Scientist: The target is an archaeal protein tyrosine phosphatase: MVLSEERMIRFSRYGMVPYNWIVEGELLASVYPVEVEYLLHLRDEEGIGSAVNLSEYPWPVEWTRITGIECVHFPVPDMGVPTSDDASRIIDFIISSSRPVMVHCAAGIGRTGTIAALYLVEKGMGAGDAIATVRRRRPGSIQTREQEKLVFRWDEMRRK

The starting minibinder is: QIKEEKLRAIFAQAFWRFVRRLKNNGIDLSDDELEELYDKMEKLFNVFSKKFIKSFDDSFDENPVPNMYKLVDEFLDEAIKEFLNR

In silico complex, binder last:
Amino acid sequence: MVLSEERMIRFSRYGMVPYNWIVEGELLASVYPVEVEYLLHLRDEEGIGSAVNLSEYPWPVEWTRITGIECVHFPVPDMGVPTSDDASRIIDFIISSSRPVMVHCAAGIGRTGTIAALYLVEKGMGAGDAIATVRRRRPGSIQTREQEKLVFRWDEMRRK
Amino acid sequence: QIKEEKLRAIFAQAFWRFVRRLKNNGIDLSDDELEELYDKMEKLFNVFSKKFIKSFDDSFDENPVPNMYKLVDEFLDEAIKEFLNR
Repeated sequence: MVLSEERMIRFSRYGMVPYNWIVEGELLASVYPVEVEYLLHLRDEEGIGSAVNLSEYPWPVEWTRITGIECVHFPVPDMGVPTSDDASRIIDFIISSSRPVMVHCAAGIGRTGTIAALYLVEKGMGAGDAIATVRRRRPGSIQTREQEKLVFRWDEMRRK
Repeated sequence: QIKEEKLRAIFAQAFWRFVRRLKNNGIDLSDDELEELYDKMEKLFNVFSKKFIKSFDDSFDENPVPNMYKLVDEFLDEAIKEFLNR
């Protein structure tokens, strides 16, 4: 491990670190991997087994073969939200796949933070607490009112 | 056009690779040293990105992954020269 978890959170406030654990051993939020060696590091040092790519661009096709990390690709508009159907499929993948799961977009804060909060709500956390938790673990997460509103709507739908 | 999120992703991974390289060579920075390194690397990155911002935007319109990888490598080469080498 390059830095301790405490240092990872501290230096995330400055944009220094490319990833943070949202739920240790379960869900990791990350920047877009720019090279396969980054994924090998996550697999070998953090134990990542599967990934959700929320960005516009798929991984190079060979990355899953090289790393063994299964990646599902659900492109979400930058600064936007997934459709309700895509959100459900993303959450189902996170629940059913090889843990820990990484989620990324470009910076790993807006779209990624939104999905992370939906996961916490799915685990039983209230929307406000889920948003606060994600923002504490990876500062700057969940960038738009539309993204926040989705988390609250998810909480309402899950309670009914 | 290059968005702030893409620049953040590039810089974060460049900084991470630089710190990892230092640690792999037996250099384990204190918190104060990490903050100082961050400040120096951020300033260098801002100059670096401005120098190539138009060319970078034009190259990004098709598939950004190779361009992000190239930028991280080039920036790391400059950081190594500036802070570690001679």

Colleague: All structures and binding changes here are computed predictions, and none is confirmed by measurement.

Scientist: What does A12G do? Binder A12, in helix 1, rests against target P18.

Colleague: It is disfavored by the calculation, and the mutant cannot be placed reliably on the target. Glycine removes the methyl group that meets P18 and may also loosen the helix.

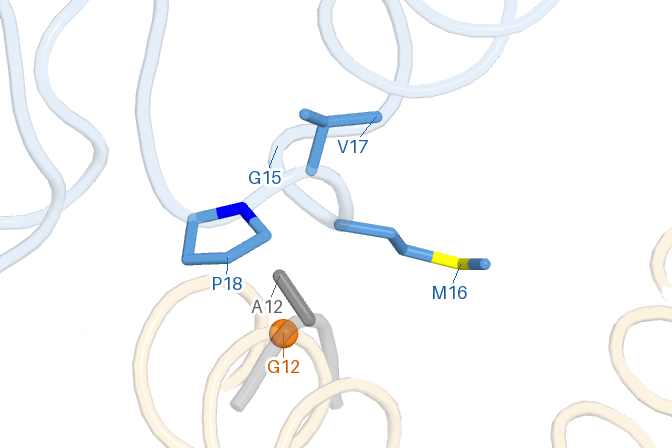
A12G near target M16, V17 and P18, with the old side chain gray, the new one orange and target residues blue. The close-ups each come from a single predicted structure, whose polar contacts are dashed; the description keeps to bonds found in a majority of the models.

Scientist: And L29W? This binder loop residue hydrogen-bonds to target R7 through its backbone.

Colleague: Predicted binding is about unchanged. Tryptophan only grazes R7, so the larger side chain seems to have little to offer here.

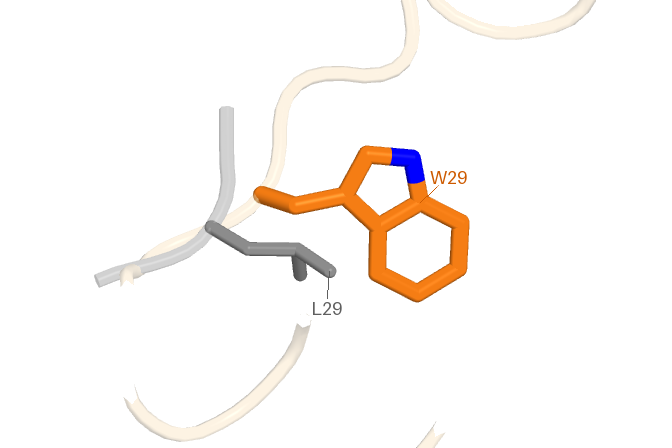
L29W, with no target residue close enough to be drawn.

Scientist: What about E5K? Binder E5, in helix 1, makes a salt bridge with target R111 and a hydrogen bond to Q143, but sits near the negative D78.

Colleague: That gives a far better predicted binder, which becomes the current lead. K5 forms a salt bridge with target D78, and binder M68 gains contact with target Y32. Relieving the repulsion from D78 probably outweighs losing the R111 pairing.

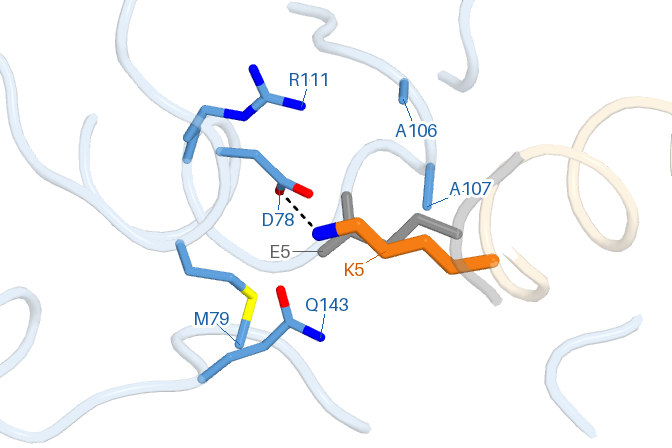
E5K beside target D78, R111 and Q143.

Scientist: On that background, how does Q13V fare? Binder Q13, in helix 1, lies among target P18, V31, P33, V34 and Y38, and hydrogen-bonds to the backbone of Y32 and V34.

Colleague: The calculation strongly disfavors it. Valine touches target V34, E35 and Y38, but the hydrogen bonds are gone, as is binder M68's contact with target Y32. Glutamine's amide likely satisfies backbone groups that a nonpolar side chain cannot.

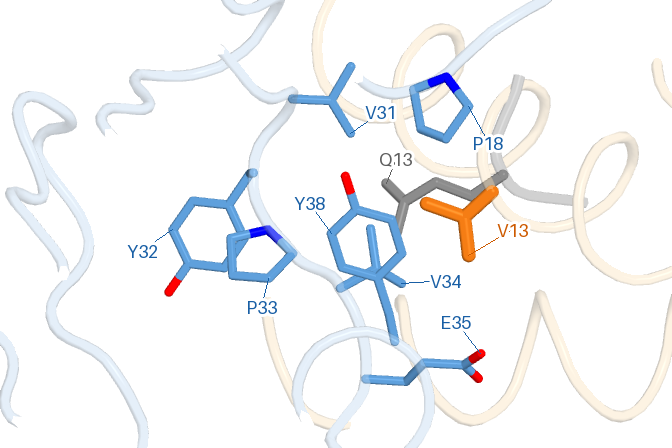
Q13V among target V31, Y32, P33, V34 and Y38.

Scientist: Binder V65, in a loop, nestles against target Y32, Y57, P60 and W63. What happens with V65I?

Colleague: It is a poorer predicted binder. Isoleucine keeps Y32, P60 and W63 but loses Y57. This largely aromatic pocket may be too snug for the extra carbon.

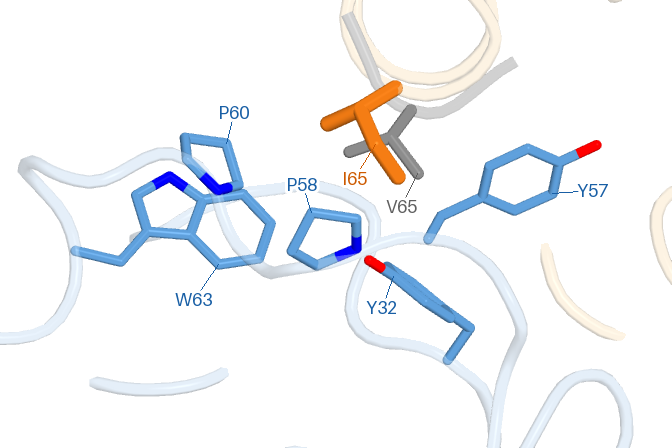
V65I among target Y32, Y57, P60 and W63.

Scientist: How about R20H? Binder R20, in helix 1, leans on target V2.

Colleague: Predicted binding is much poorer. Histidine meets target H41 instead of V2. Binder M68 loses target Y32, and binder D73 comes near the like charge of target E35. The short, mostly neutral ring may lack the reach and charge this site suits.

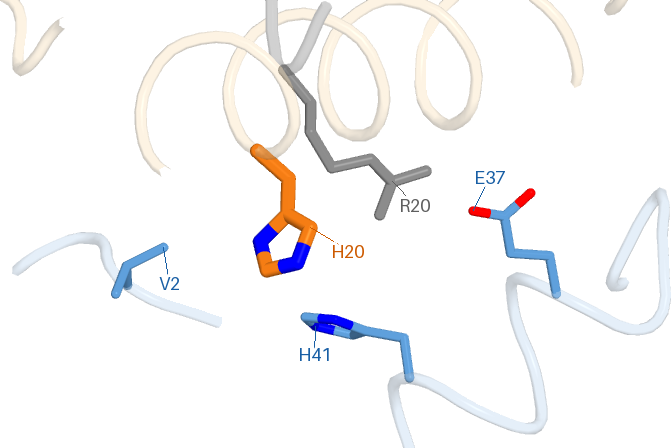
R20H near target V2, E37 and H41.

Scientist: Binder P64, in the loop beside V65, touches target Y57. What comes of P64W?

Colleague: The calculation disfavors it. Tryptophan keeps Y57 and adds target Y32 and A106, while binder V19 gains target M1 and binder R20 loses target V2. The added contacts don't explain the result, though proline may hold the loop in a useful shape.

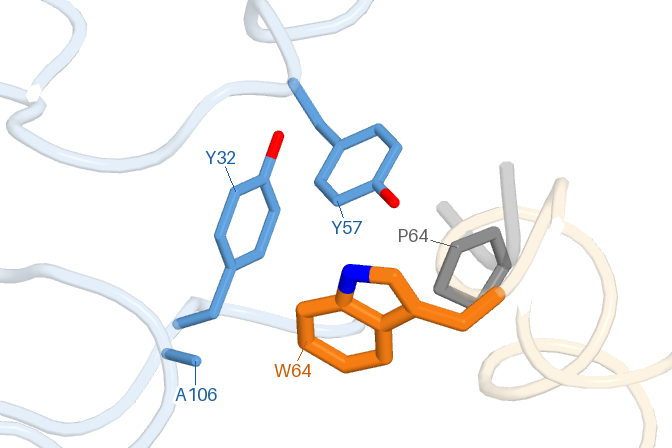
P64W near target Y32, Y57 and A106.

Scientist: What about L34K? Binder L34, in helix 2, sits against target R7 and F11.

Colleague: This mutant is a far poorer predicted binder, with no dependable placement on the target. Lysine would put a positive charge next to an arginine and an aromatic ring, where leucine probably supplies a well-fitted nonpolar surface.

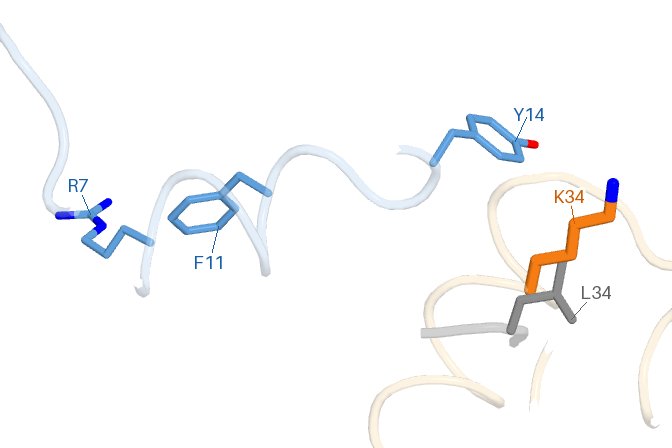
L34K near target R7, F11 and Y14.

Scientist: R20K keeps the charge of the binder arginine that touches target V2. How does it compare with the current lead?

Colleague: It is disfavored by the calculation. Lysine retains V2, hydrogen-bonds to target H41 and forms a salt bridge with E45. Binder K5 and W16 also gain contacts, though M68 loses target Y32. These changes don't readily explain the decline, but with histidine faring worse still, both arginine's length and its charge may matter.

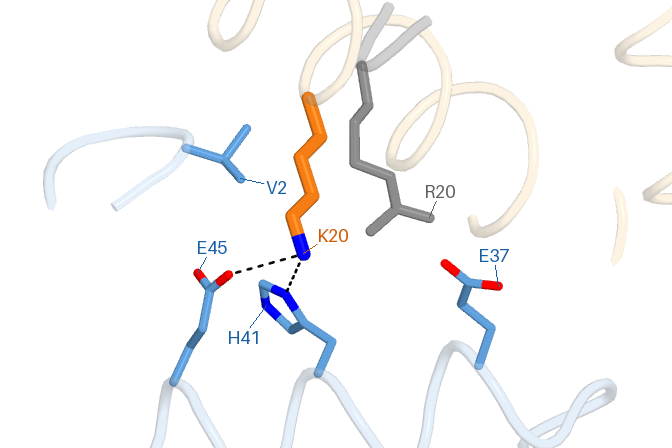
R20K near target V2, H41 and E45.

Scientist: And Q13F, replacing the binder glutamine that hydrogen-bonds to the backbone of target Y32 and V34?

Colleague: It makes a much poorer predicted binder. Phenylalanine touches target V34, E35 and Y38 without those bonds, and binder V72 loses target V34. Small and large nonpolar residues both fall short, which points to the amide as the important feature.

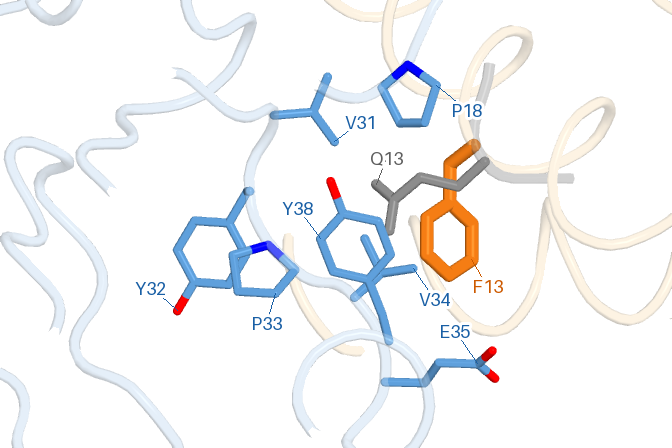
Q13F among target Y32, V34, E35 and Y38.

Scientist: What does A9G do? Binder A9, in helix 1, contacts target V31.

Colleague: The calculation favors it, so the current lead is now E5K+A9G. Glycine hardly reaches V31, and the contacts don't account for the gain. Perhaps removing the methyl group lets the helix settle more comfortably.

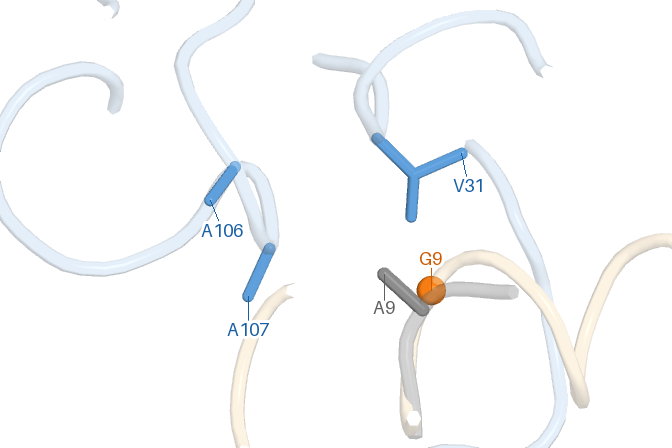
A9G near target V31, A106 and A107.

Scientist: With that carried forward, what about L34I? The binder leucine still meets target R7 and F11.

Colleague: It is heavily disfavored by the calculation. Isoleucine keeps F11 but loses R7. Elsewhere, binder K5, Q13 and V19 lose their contacts with target A107, P33 and V2, respectively. Being nonpolar is apparently not enough, and branching nearer the backbone may disturb how the binder sits.

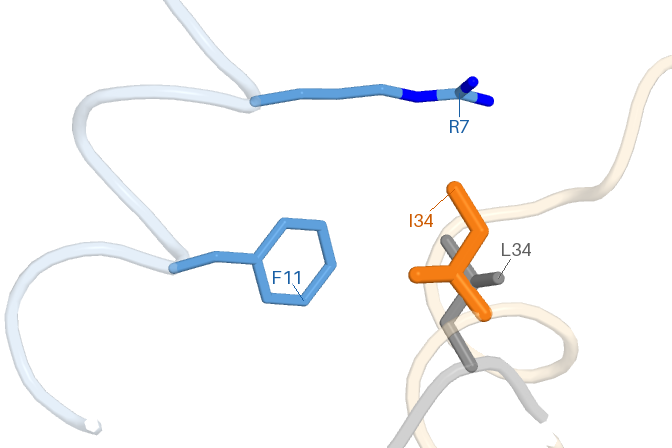
L34I beside target R7 and F11.

Scientist: Binder Y38, in helix 2, lies against target M16. How does Y38F do?

Colleague: Predicted binding is far poorer, and the mutant's position on the target is uncertain. Only the hydroxyl is removed. It hydrogen-bonds to the backbone of target Y14 in the starting design, but that bond is not seen in the current lead, so a polar role is only a guess.

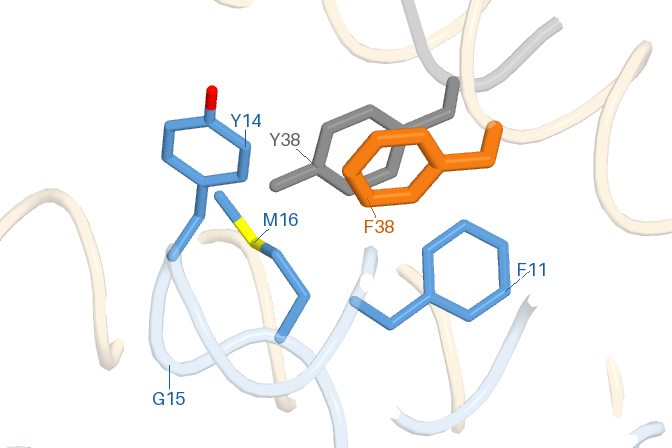
Y38F near target Y14, G15 and M16.

Scientist: What about Q13V with G9 in place? Binder Q13 still touches target V31, P33, V34 and Y38 and keeps its hydrogen bonds to the target backbone.

Colleague: Again the calculation strongly disfavors it, this time without a trustworthy binding position. The need for the amide seems to hold on both backgrounds.

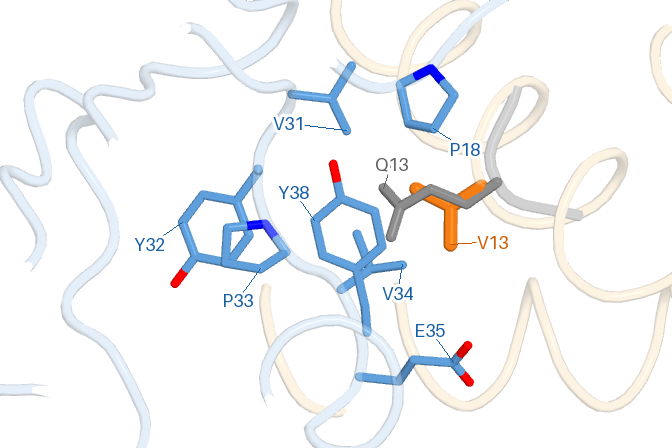
Q13V in the G9 background, among target V31, Y32, P33 and V34.

Scientist: Binder K5 pairs with target D78, touches A107 and hydrogen-bonds to Q143. What happens with K5Y?

Colleague: The calculation has no clear preference, so K5 stays. Tyrosine hydrogen-bonds to target D78 and rests against it and A107, while binder K6 gains a salt bridge with target E56. Since a neutral residue does about as well, the earlier gain probably owes more to removing glutamate than to adding a positive charge.

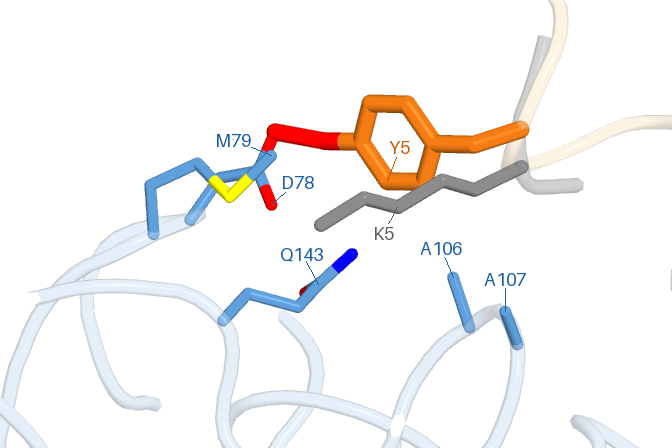
K5Y beside target D78, A107 and Q143.

Scientist: And P64M, at the binder proline that contacts target Y57?

Colleague: That is a far poorer predicted binder. Methionine finds no consistent partner, and its binder neighbors N63 and V65 lose target Y57 and Y32, respectively. Contacts around target F11 and M16 rearrange too. Together with the tryptophan result, this suggests that proline's rigidity positions the loop.

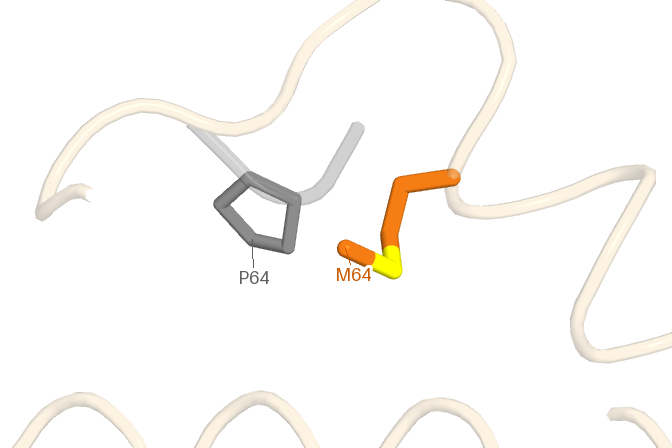
P64M, with the old binder laid onto the new pose and no target residue close enough to be drawn.

Scientist: What about E35L? Binder E35, in helix 2, makes a salt bridge with target R10 and touches F11 and Y14.

Colleague: It is neither favored nor disfavored by the calculation, and E35 stays. Leucine gives up the salt bridge, keeps F11 and Y14, and adds target M16. Nonpolar contact may offset the lost pairing, especially as binder D31 also engages R10.

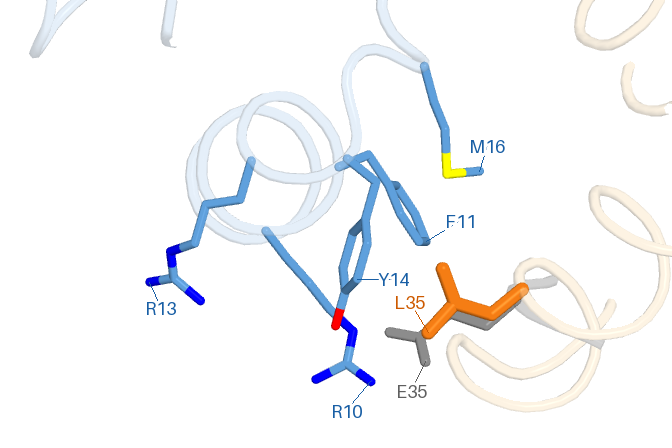
E35L near target R10, F11, Y14 and M16.

Scientist: Binder V19, in helix 1, touches target V2. What does V19L do?

Colleague: It yields a poorer predicted binder. Leucine only brushes target V2 and L3. Binder R8 and F11 pick up contacts around target Y14 to M16, but binder K5, I10 and F15 lose target A107, V34 and M16, respectively. The longer side chain may shift helix 1.

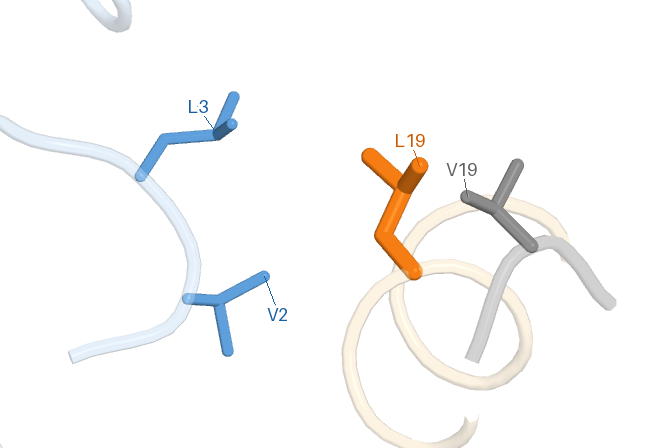
V19L beside target V2 and L3.

Scientist: Which design is best overall?

Colleague: E5K+A9G, a far better predicted binder than the start, with a confidently modelled interface: QIKEKKLRGIFAQAFWRFVRRLKNNGIDLSDDELEELYDKMEKLFNVFSKKFIKSFDDSFDENPVPNMYKLVDEFLDEAIKEFLNR

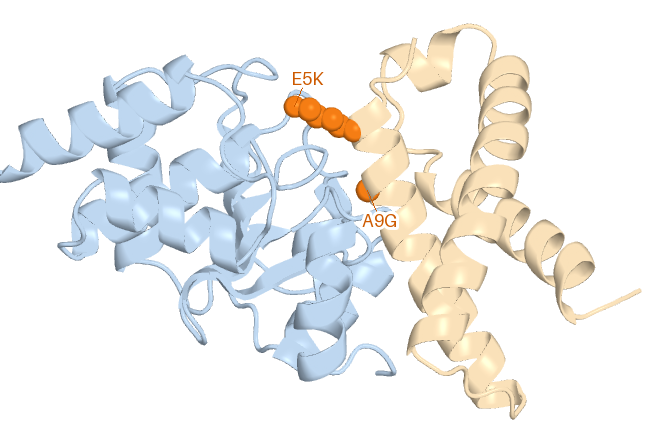
The final complex, with the target pale blue, the binder pale orange and the positions changed from the start shown as orange spheres.

Scientist: So what does this target want from a binder?

Colleague: In helix 1, the predictions favor lysine or tyrosine over glutamate at position 5, facing target D78, and glutamine at 13, bonding to the backbone of target Y32 and V34. They prefer glycine at 9 but alanine at 12, with valine at 19 and arginine at 20 against target V2.

In helix 2, they favor leucine at 34 against target R7 and F11, and tyrosine at 38 against target M16. The binder loop near target Y57 does best with proline at 64 and valine at 65. Binder position 29 tolerates tryptophan and 35 tolerates leucine, without a clear gain.

The predictions argue against a negative charge beside target D78, nonpolar replacements for binder Q13, and added bulk at 19, 64 or 65. Even conservative swaps at 20, 34 and 38 are disfavored, and extra contacts alone do not ensure better predicted binding.